Mutating a minibinder against an Actinomycetes protein

The target was a mycothiol-dependent maleylpyruvate isomerase metal-binding domain-containing protein from Actinomycetes, possibly just one domain of it.

Target sequence: MTTALQTPSQRHAHDAARFTELVESASAGDWARPSPVAGWTALDVVAHLVEWPRGFLTGAGIELPPLDVEADPAAAWRQHVADIQAVLDDPAGRVLSNPHTGDRPVDEAIDQFYSGDVWLHSWDLARALGREVDMGQERCAAALAAMQPIEQLLRDSGQYGPAVPVDDDASPQDRLMAFIGRDPAWGCGDGMARAAG

Starting binder sequence: MRYRARFYIENEDGDEVDLDLEFDEDNFEEAVRDYGDKNSFSPDVVESIAKAIKAAIEYMKENGEDKVEIKFGNLYSGGEVFFEVEKL

Computed backbone of the complex, before any changes:
């Protein structure tokens, strides 16, 4: 987390730009590759990030146009980012209302619930494409520390599988990815086969 | 001392854990257990919620804060993951 990124719009733009670089690096055949998320292809990672905000934003009265991720993932992603940025750049006093989590300004809701998902899934897409990403080691450490108090709750409620063991000297990024059930070596040699199985 | 705890998560199968509970610090474990029984939470989920609440209250007391709040997007199903303990 950097002090230069001061608004929800700037933070989302930063995380989305990093994800866009990955999307733009993919060839047509890459979208069917397995990803570190069990049962998901690279295409499914993009589809997840495009599709769930559409339900999410209805809580603010916002209806985003549908996008056909399968037909053209890169075009769909670019349009999706533009649609989200438009909301963040002009929240217009809109409040996202959710009976389970409360009410908050829509730009804060996107910042708090969605942008981190773009950031975390950049690792999944990178590894599916056979690439590396640096998610920011200090940010990874901070995110891990923030989730640690509810770790067992997340696992017991069925959200995360078991954490992957890491060495004592593992990087903050590897620790975070292992904590959420990813093999930090996924996509390095045999790692892709384990995520697909 | 009185608190309000909220926890919300939806898994890939659409099953939800949804807790919104006001309690006195002295009996929060019983309050969470009773809530969980009425809402069909597993014993492990009940225990994990109680541990998270205890840790949050300890943090609030040590740091002089009136609220702990953890929010992020569900990596698999999308939607909100939300945990909060607030001093009333």
């Amino acid at each position: 987390m950097t002090t230069a990124l001061q608004t929800p719009s700037q933070r989302h733009a930063h995380d989305a730009a990093r994800f866009t670089e990955l999307v733009e690096s993919a060839s047509a055949g890459d979208w069917a590759r397995p990803s570190p998320v069990a049962g998901w292809t690279a295409l499914d990672v993009v589809a997840h990030l495009v599709e769930w905000p559409r339900g999410f934003l209805t809580g603010a009265g916002i209806e985003l146009p549908p996008l056909d991720v399968e037909a053209d993932p890169a075009a769909a992603w670019r349009q999706h980012v533009a649609d989200i940025q438009a909301v963040l750049d002009d929240p217009a006093g809109r409040v996202l209302s959710n009976p389970h989590t409360g009410d908050r300004p829509v730009d804060e809701a996107i910042d708090q619930f969605y942008s981190g998902d773009v950031w975390l899934h950049s690792w999944d897409l990178a590894r599916a494409l056979g690439r590396e990403v640096d998610m920011g080691q200090e940010r990874c450490a901070a995110a891990l520390a923030a989730m640690q108090p509810i770790e067992q709750l997340l696992r017991d409620s069925g959200q995360y599988g078991p954490a992957v063991p890491v060495d004592d000297d593992a990087s903050p990024q590897d620790r975070l990815m292992a904590f959420i059930g990813r093999d930090p070596a996924w996509g390095c040699g045999d790692g892709m086969a384990r995520a697909a199985g | 001392m009185r608190y309000r705890a909220r926890f919300y998560i939806e898994n890939e199968d659409g099953d939800e854990v949804d807790l919104d509970l006001e309690f006195d610090e002295d009996n929060f474990e019983e309050a969470v257990r009773d809530y969980g029984d009425k809402n069909s939470f597993s014993p492990d989920v009940v225990e994990s919620i109680a541990k998270a609440i205890k840790a949050a209250i300890e943090y609030m007391k040590e740091n002089g804060e009136d609220k702990v709040e953890i929010k992020f997007g569900n990596l698999y199903s999308g939607g909100e993951v939300f945990f909060e303990v607030e001093k009333l």

Nothing was measured in the lab: every structure and every outcome here was computed.

Step 1. In our computational screen, E69P+F72Y+G79P was predicted to weaken binding sharply. In binder strand 3, Tyr72 kept the phenylalanine's contacts with target Met147, Ile150 and Leu154 and added Tyr160, but the pose shifted and binder Tyr8, Ile9 and Asp18 each lost a contact. Proline lacks a backbone NH, so placing one in each of strands 3 and 4 may have distorted the sheet. The starting design was kept.

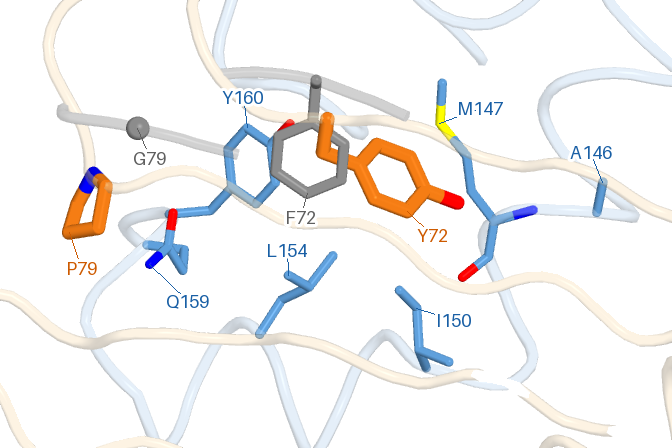
F72Y and G79P near target Met147, Ile150, Leu154 and Tyr160, with the old binder laid onto the new pose, old side chains in gray, new ones in orange and target residues in blue. Throughout, dashed lines are the polar contacts of just the one model drawn; a bond that most other predictions lack is treated as absent in the text.

Step 2. S48A appeared to compromise predicted binding severely. Ser48, in binder helix 2, had rested against target Leu153 and hydrogen-bonded to Asp156. Alanine removes only the hydroxyl, yet the variant could not be placed reliably on the target, which suggests that this hydrogen bond helped anchor the helix.

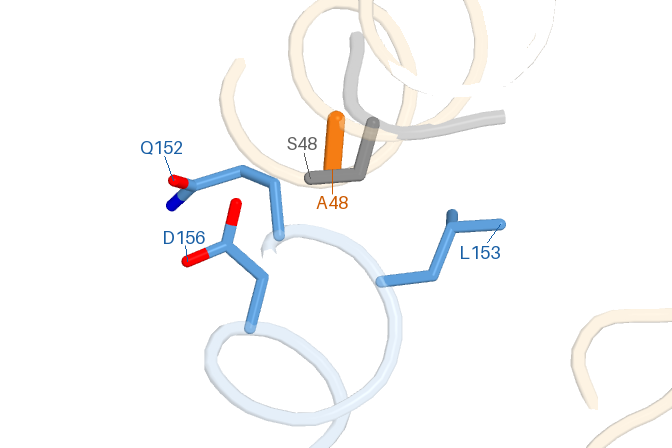
S48A beside target Gln152, Leu153 and Asp156.

Step 3. There was reason to expect that R6E+L75F+E80F would make binding much weaker. In binder strand 4, Phe80 still lay against target Phe56, Thr101 and Phe113 but could not replace the glutamate's hydrogen bond to Asn98. In the binder loop, Phe75 lacked the backbone hydrogen bonds that Leu75 had made to target His48 and His121. Binder position 6 stayed marginal. Trading polar anchors for aromatic bulk may explain the loss.

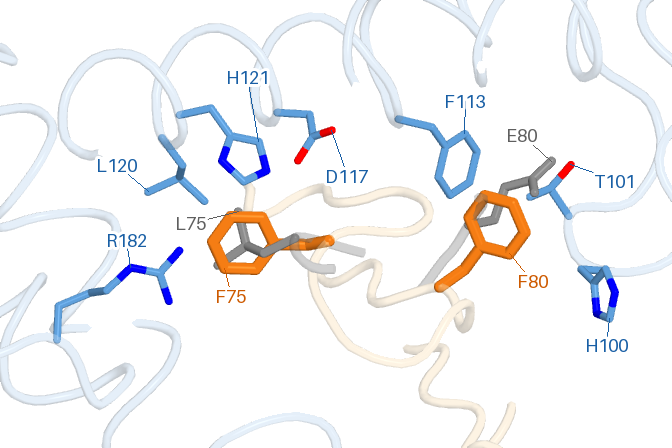
L75F and E80F among target His100, Thr101, Phe113, Leu120 and His121.

Step 4. Y8D+L75K+V81T was expected to weaken binding greatly, and it gave no trustworthy pose. Binder Tyr8, in strand 1, had covered target His100 and Thr101, while binder Leu75 had nestled against target Leu120, His121, Tyr160 and Ile180. Burying a charge at either site could be costly. Binder Val81 had only grazed the target, but the three effects could not be separated.

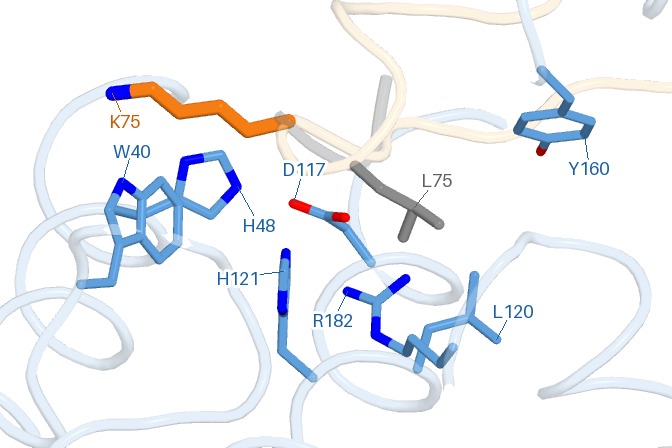
L75K near target His48, Asp117, Leu120, His121 and Tyr160.

Step 5. Swapped into the best design so far, R6K+N74P+L75G badly impaired predicted binding, again leaving the pose uncertain. Binder Asn74 had hydrogen-bonded to target Gln159, which a proline side chain cannot do, and glycine removed the bulk of binder Leu75. Together they may have reshaped the end of strand 3 and the loop after it. The change at binder position 6 kept its positive charge.

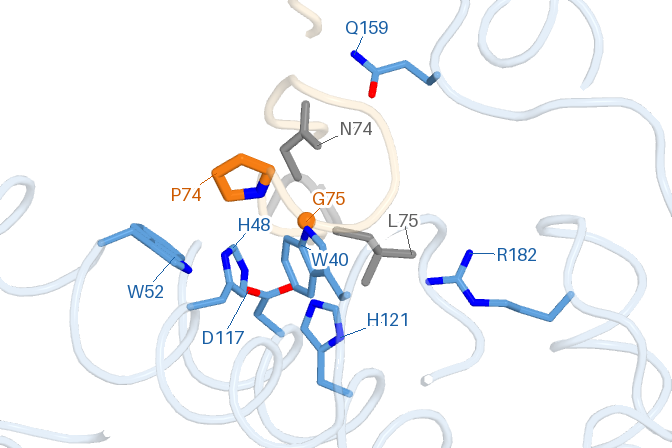
N74P and L75G near target His48, His121 and Gln159.

Step 6. In the screen, F72M was predicted to strengthen binding. Binder Met72 kept the ring's contacts with target Met147 and Leu154 but let go of Ile150. The backbones of binder Gly73 and Leu75 gained hydrogen bonds to target Gln159, and binder Phe7 reached target Ser157. A slimmer, flexible hydrophobic side chain probably let the strand settle more favorably. This became the best design so far.

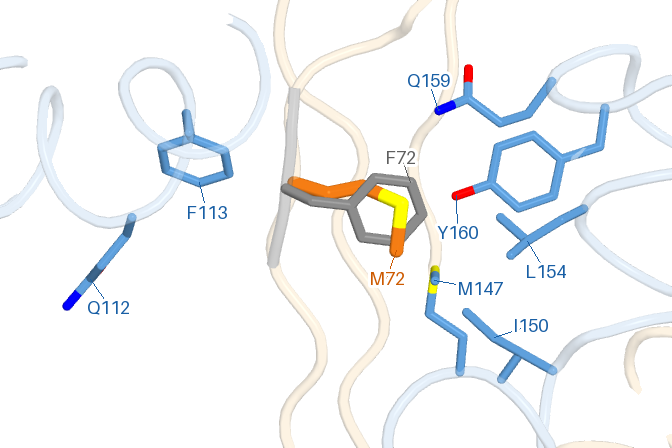
F72M among target Met147, Ile150, Leu154 and Gln159.

Step 7. Y59I+Y76R+G79S appeared to boost predicted binding. In the binder loop, Tyr76 had leaned on target Val37, whereas Arg76 hydrogen-bonded to the backbone of target Ala38 and lay against Trp40. Arginine suits such a site, since it can donate to a carbonyl and stack on a ring. Binder Ile59 gave helix 2 a new contact with target Pro149, while binder position 79 still only brushed target Trp52. None was tested alone, and all three were carried forward.

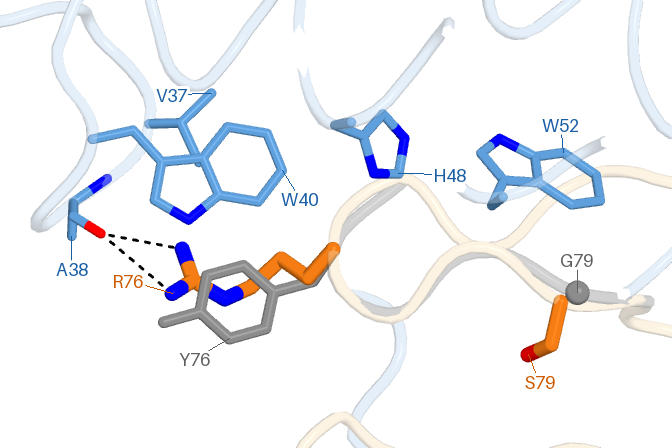
Y76R and G79S near target Val37, Ala38, Trp40 and Trp52.

Step 8. There were grounds to expect that E80D would make binding far weaker. Binder Glu80 had touched target Phe56, Thr101 and Phe113 and hydrogen-bonded to Asn98, but Asp80 kept only Phe113. Aspartate has the same charge and is one methylene shorter, so reach seemed to matter. Phe80 in step 3 had also missed that hydrogen bond.

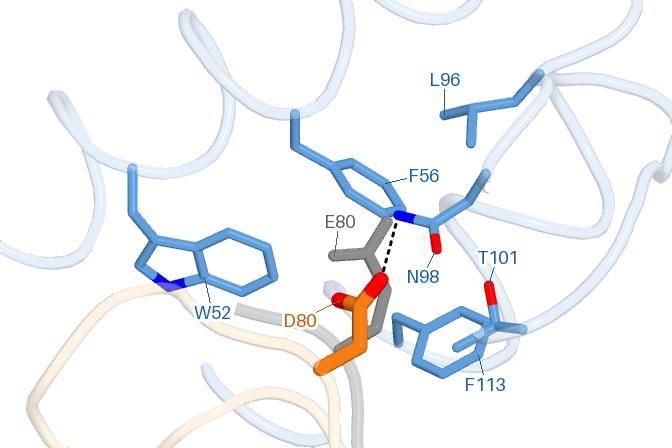
E80D near target Phe56, Asn98, Thr101 and Phe113.

Step 9. V17S was expected to weaken binding drastically, and no dependable pose emerged. Binder Val17, in strand 2, had no consistent contact with the target, so the contacts did not explain the result. Valine favors strands more than serine does, and its loss may have unsettled the binder's own sheet.

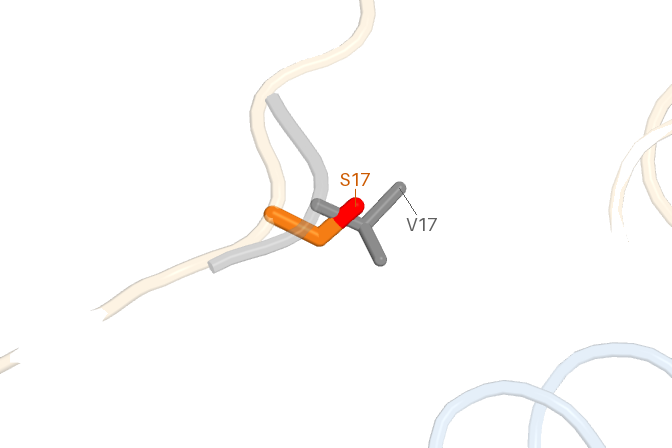
V17S with the variant laid onto the earlier design's pose and no target residue close enough to be drawn.

Step 10. Introduced into the best design so far, I70L+L75H+F82L boosted predicted binding. Binder His75 retained the backbone hydrogen bonds to target His48 and His121. It gave up the leucine's contacts with target Asp117, Leu120 and His121, but met Tyr160 and hydrogen-bonded to the backbone of Gln159. A polar ring plausibly suited this mix of aromatic and polar neighbors. Binder Leu70 added target Met147 to its Ile150 contact, and binder Leu82 kept target Thr101 but lost Phe113. The credit could not be divided, and all three were kept.

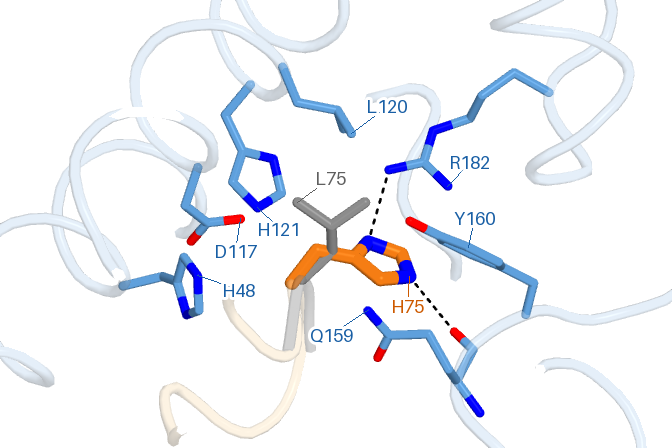
L75H among target His48, His121, Gln159 and Tyr160.

Step 11. The screen predicted that A52S+G73Y+H75G would weaken binding markedly. Binder Gly73 had formed a backbone-to-backbone hydrogen bond with target Phe113, which Tyr73 lost while packing against target His48 and Trp52. Binder Gly75 retained none of the histidine's hydrogen bonds. In helix 2, binder Ser52 exchanged contacts with target Ile150 and Leu153 for a hydrogen bond to the Pro149 backbone. The new contacts apparently could not make up for the old.

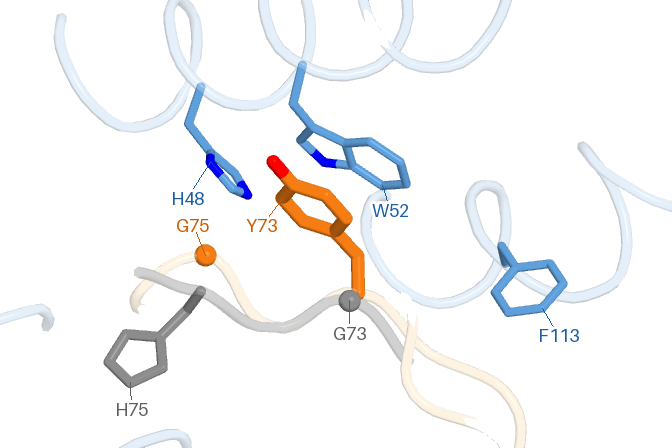
G73Y and H75G near target His48, Trp52 and Phe113, with the old binder laid onto the new pose.

Step 12. A52I appeared to compromise predicted binding heavily. Binder Ile52 touched the same target residues as alanine had, Ile150 and Leu153, but binder Arg6, Phe7 and Val45 each lost a contact. The branched side chain may have been too large for a tight spot, wedging the surfaces apart.

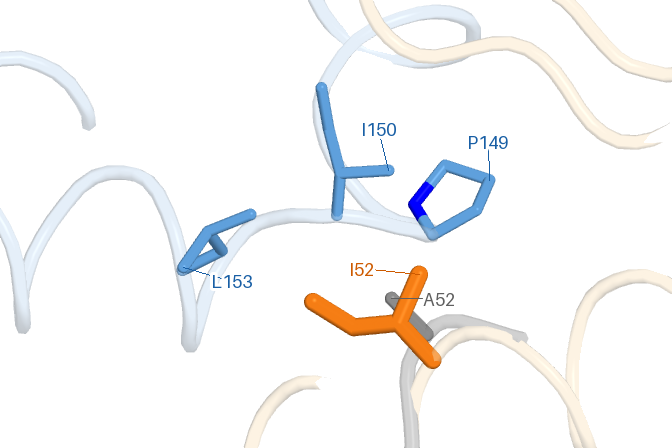
A52I beside target Pro149, Ile150 and Leu153.

Step 13. There was reason to expect that A52S alone would make binding weaker. Binder Ser52 again hydrogen-bonded to the backbone of target Pro149, keeping Ile150 but losing Leu153, and several strand 1 contacts disappeared. With step 12, this suggested a site that favors a side chain both small and nonpolar. The drop was milder than in step 11, implicating G73Y+H75G in that larger loss.

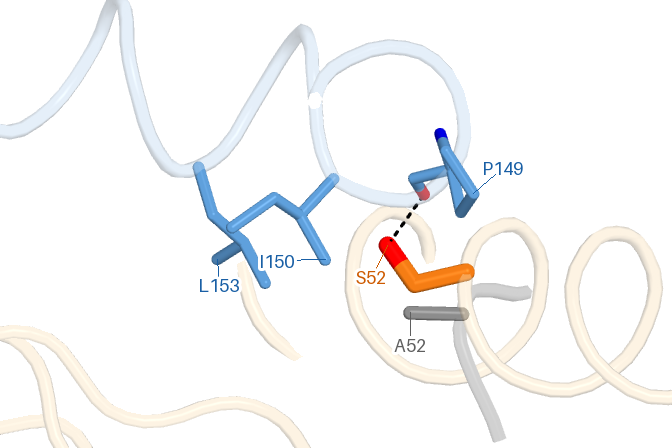
A52S beside target Pro149, Ile150 and Leu153.

Step 14. K71I+G73Y+H75G was expected to weaken binding greatly. In strand 3, binder Ile71 still touched target Gln112 and Phe113 but lacked the lysine's hydrogen bond to Gln112. Binder Tyr73 lay against target Trp52 without the glycine's backbone bonds to Phe113 and Gln159, and binder Gly75 only skimmed target His48. As in step 11, the likely cost was the hydrogen-bond network along this stretch.

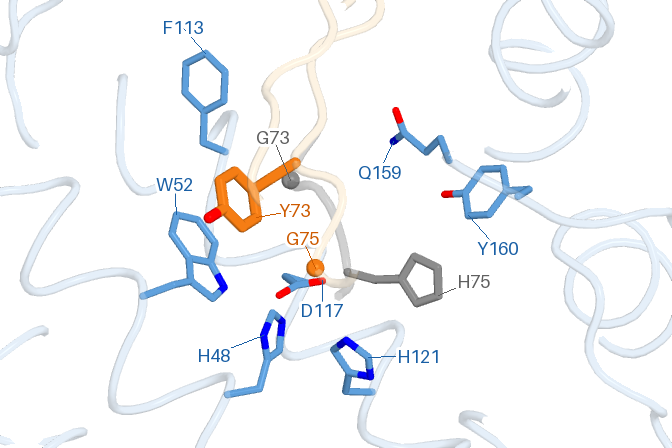
G73Y and H75G near target His48, Trp52, Phe113, His121 and Gln159.

Step 15. Placed in the best design so far, D18E left predicted binding about the same and was not adopted. In binder strand 2, glutamate touched and hydrogen-bonded to target His100 just as aspartate had. Unlike binder position 80, this site seemed to tolerate an acid of either length.

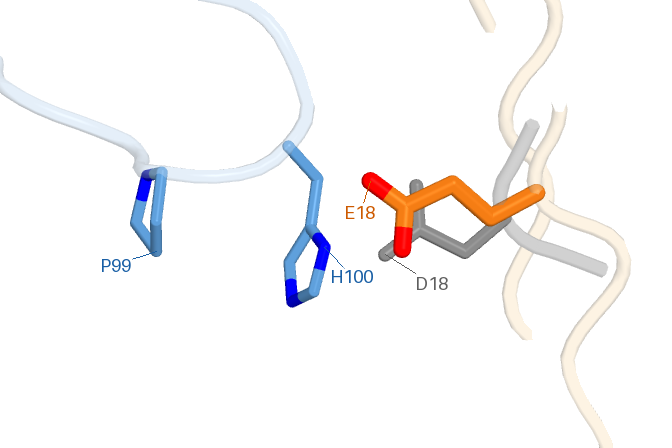
D18E beside target Pro99 and His100.

Step 16. In our screen, A55K+K71I+N74S was predicted to weaken binding. Binder Lys55, in helix 2, reached target Pro149, and binder Ser74 hydrogen-bonded to target Gln159, but binder Gly73 lost its own bond to Gln159. Binder Ile71 removed a positive charge from beside target Arg104, along with the hydrogen bond to Gln112. Any relief from repulsion apparently did not offset the losses.

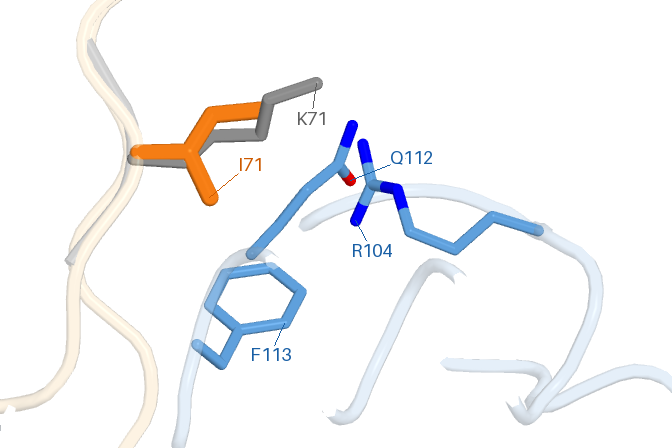
K71I near target Arg104, Gln112 and Phe113.

Step 17. K51D+A55K+K71I appeared to compromise predicted binding severely. Binder Lys55 and Ile71 behaved as in step 16, and binder position 51, in helix 2, had no lasting target contact before or after. Binder Arg6, Phe7 and Ile9 lost contacts while Asn11 and Glu12 gained some. The contacts did not clearly explain the larger drop, although aspartate is a poor helix former.

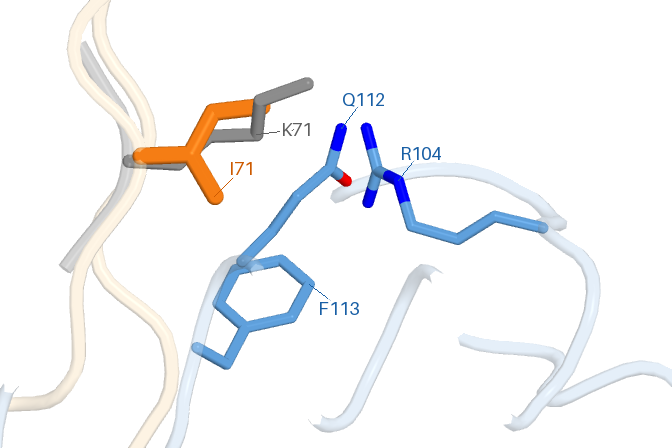
K71I beside target Arg104, Gln112 and Phe113.

Step 18. There was reason to expect that I9Y would make binding weaker. Binder Ile9, in strand 1, had sat against target Ser157 and Gln159. Tyr9 left Gln159, spread across Leu153, Asp156 and Ser157, and hydrogen-bonded to Asp156. However, binder Phe7 and Asn11 lost their hold on target Ser157, so the larger ring may have gained its contacts at its neighbors' expense.

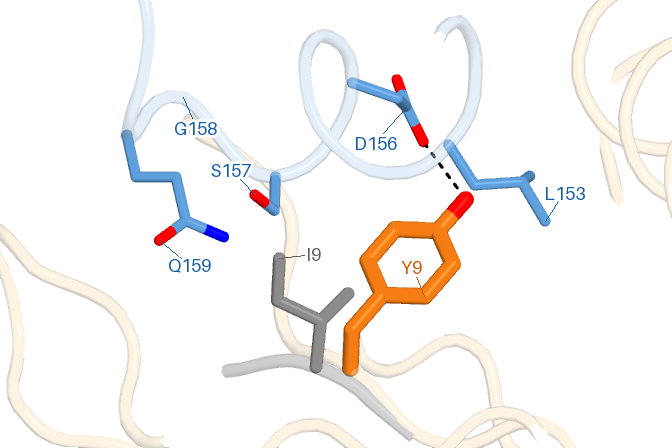
I9Y near target Leu153, Asp156, Ser157 and Gln159.

The best design overall came from step 10 and carried Y59I+I70L+F72M+L75H+Y76R+G79S+F82L. It was predicted to bind far better than the starting design, with a confidently modelled interface.

Final binder sequence: MRYRARFYIENEDGDEVDLDLEFDEDNFEEAVRDYGDKNSFSPDVVESIAKAIKAAIEIMKENGEDKVELKMGNHRSGSEVLFEVEKL

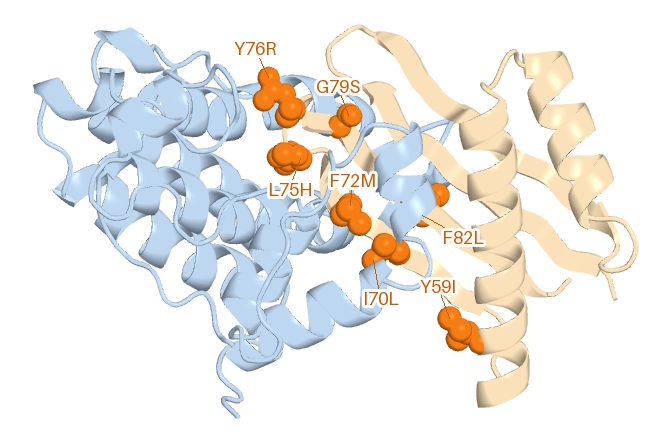
The whole final complex, with the target in pale blue, the binder in pale orange and the side chains that differ from the start as orange spheres.

Overall, the predictions favored a closely fitted hydrophobic face over target Met147, Pro149, Ile150 and Leu153, supplied by binder Phe7, Ile49, Ala52, Ile59, Leu70, Met72 and Phe83. Binder position 52 did best with a small nonpolar side chain, and position 72 with flexible methionine rather than a ring.

Around that face, they favored well-placed polar anchors: binder Ser48 for target Asp156, the full length of binder Glu80 for target Asn98, and either acid at binder position 18 for target His100. Binder Lys71, Gly73, His75 and Arg76 formed a hydrogen-bond network with target Gln112, Phe113, Gln159, His48, His121 and Ala38, although the preferences at these binder positions rested on combined mutations.

The predictions argued against extra bulk at binder positions 9 and 52, removing the Ser48 hydroxyl, shortening Glu80 and putting serine at position 17, even though it lay away from the target. Combinations that put proline in the strands, or that paired tyrosine at binder position 73 with glycine at 75, also fared poorly. New contacts seldom helped predicted binding when they displaced established ones.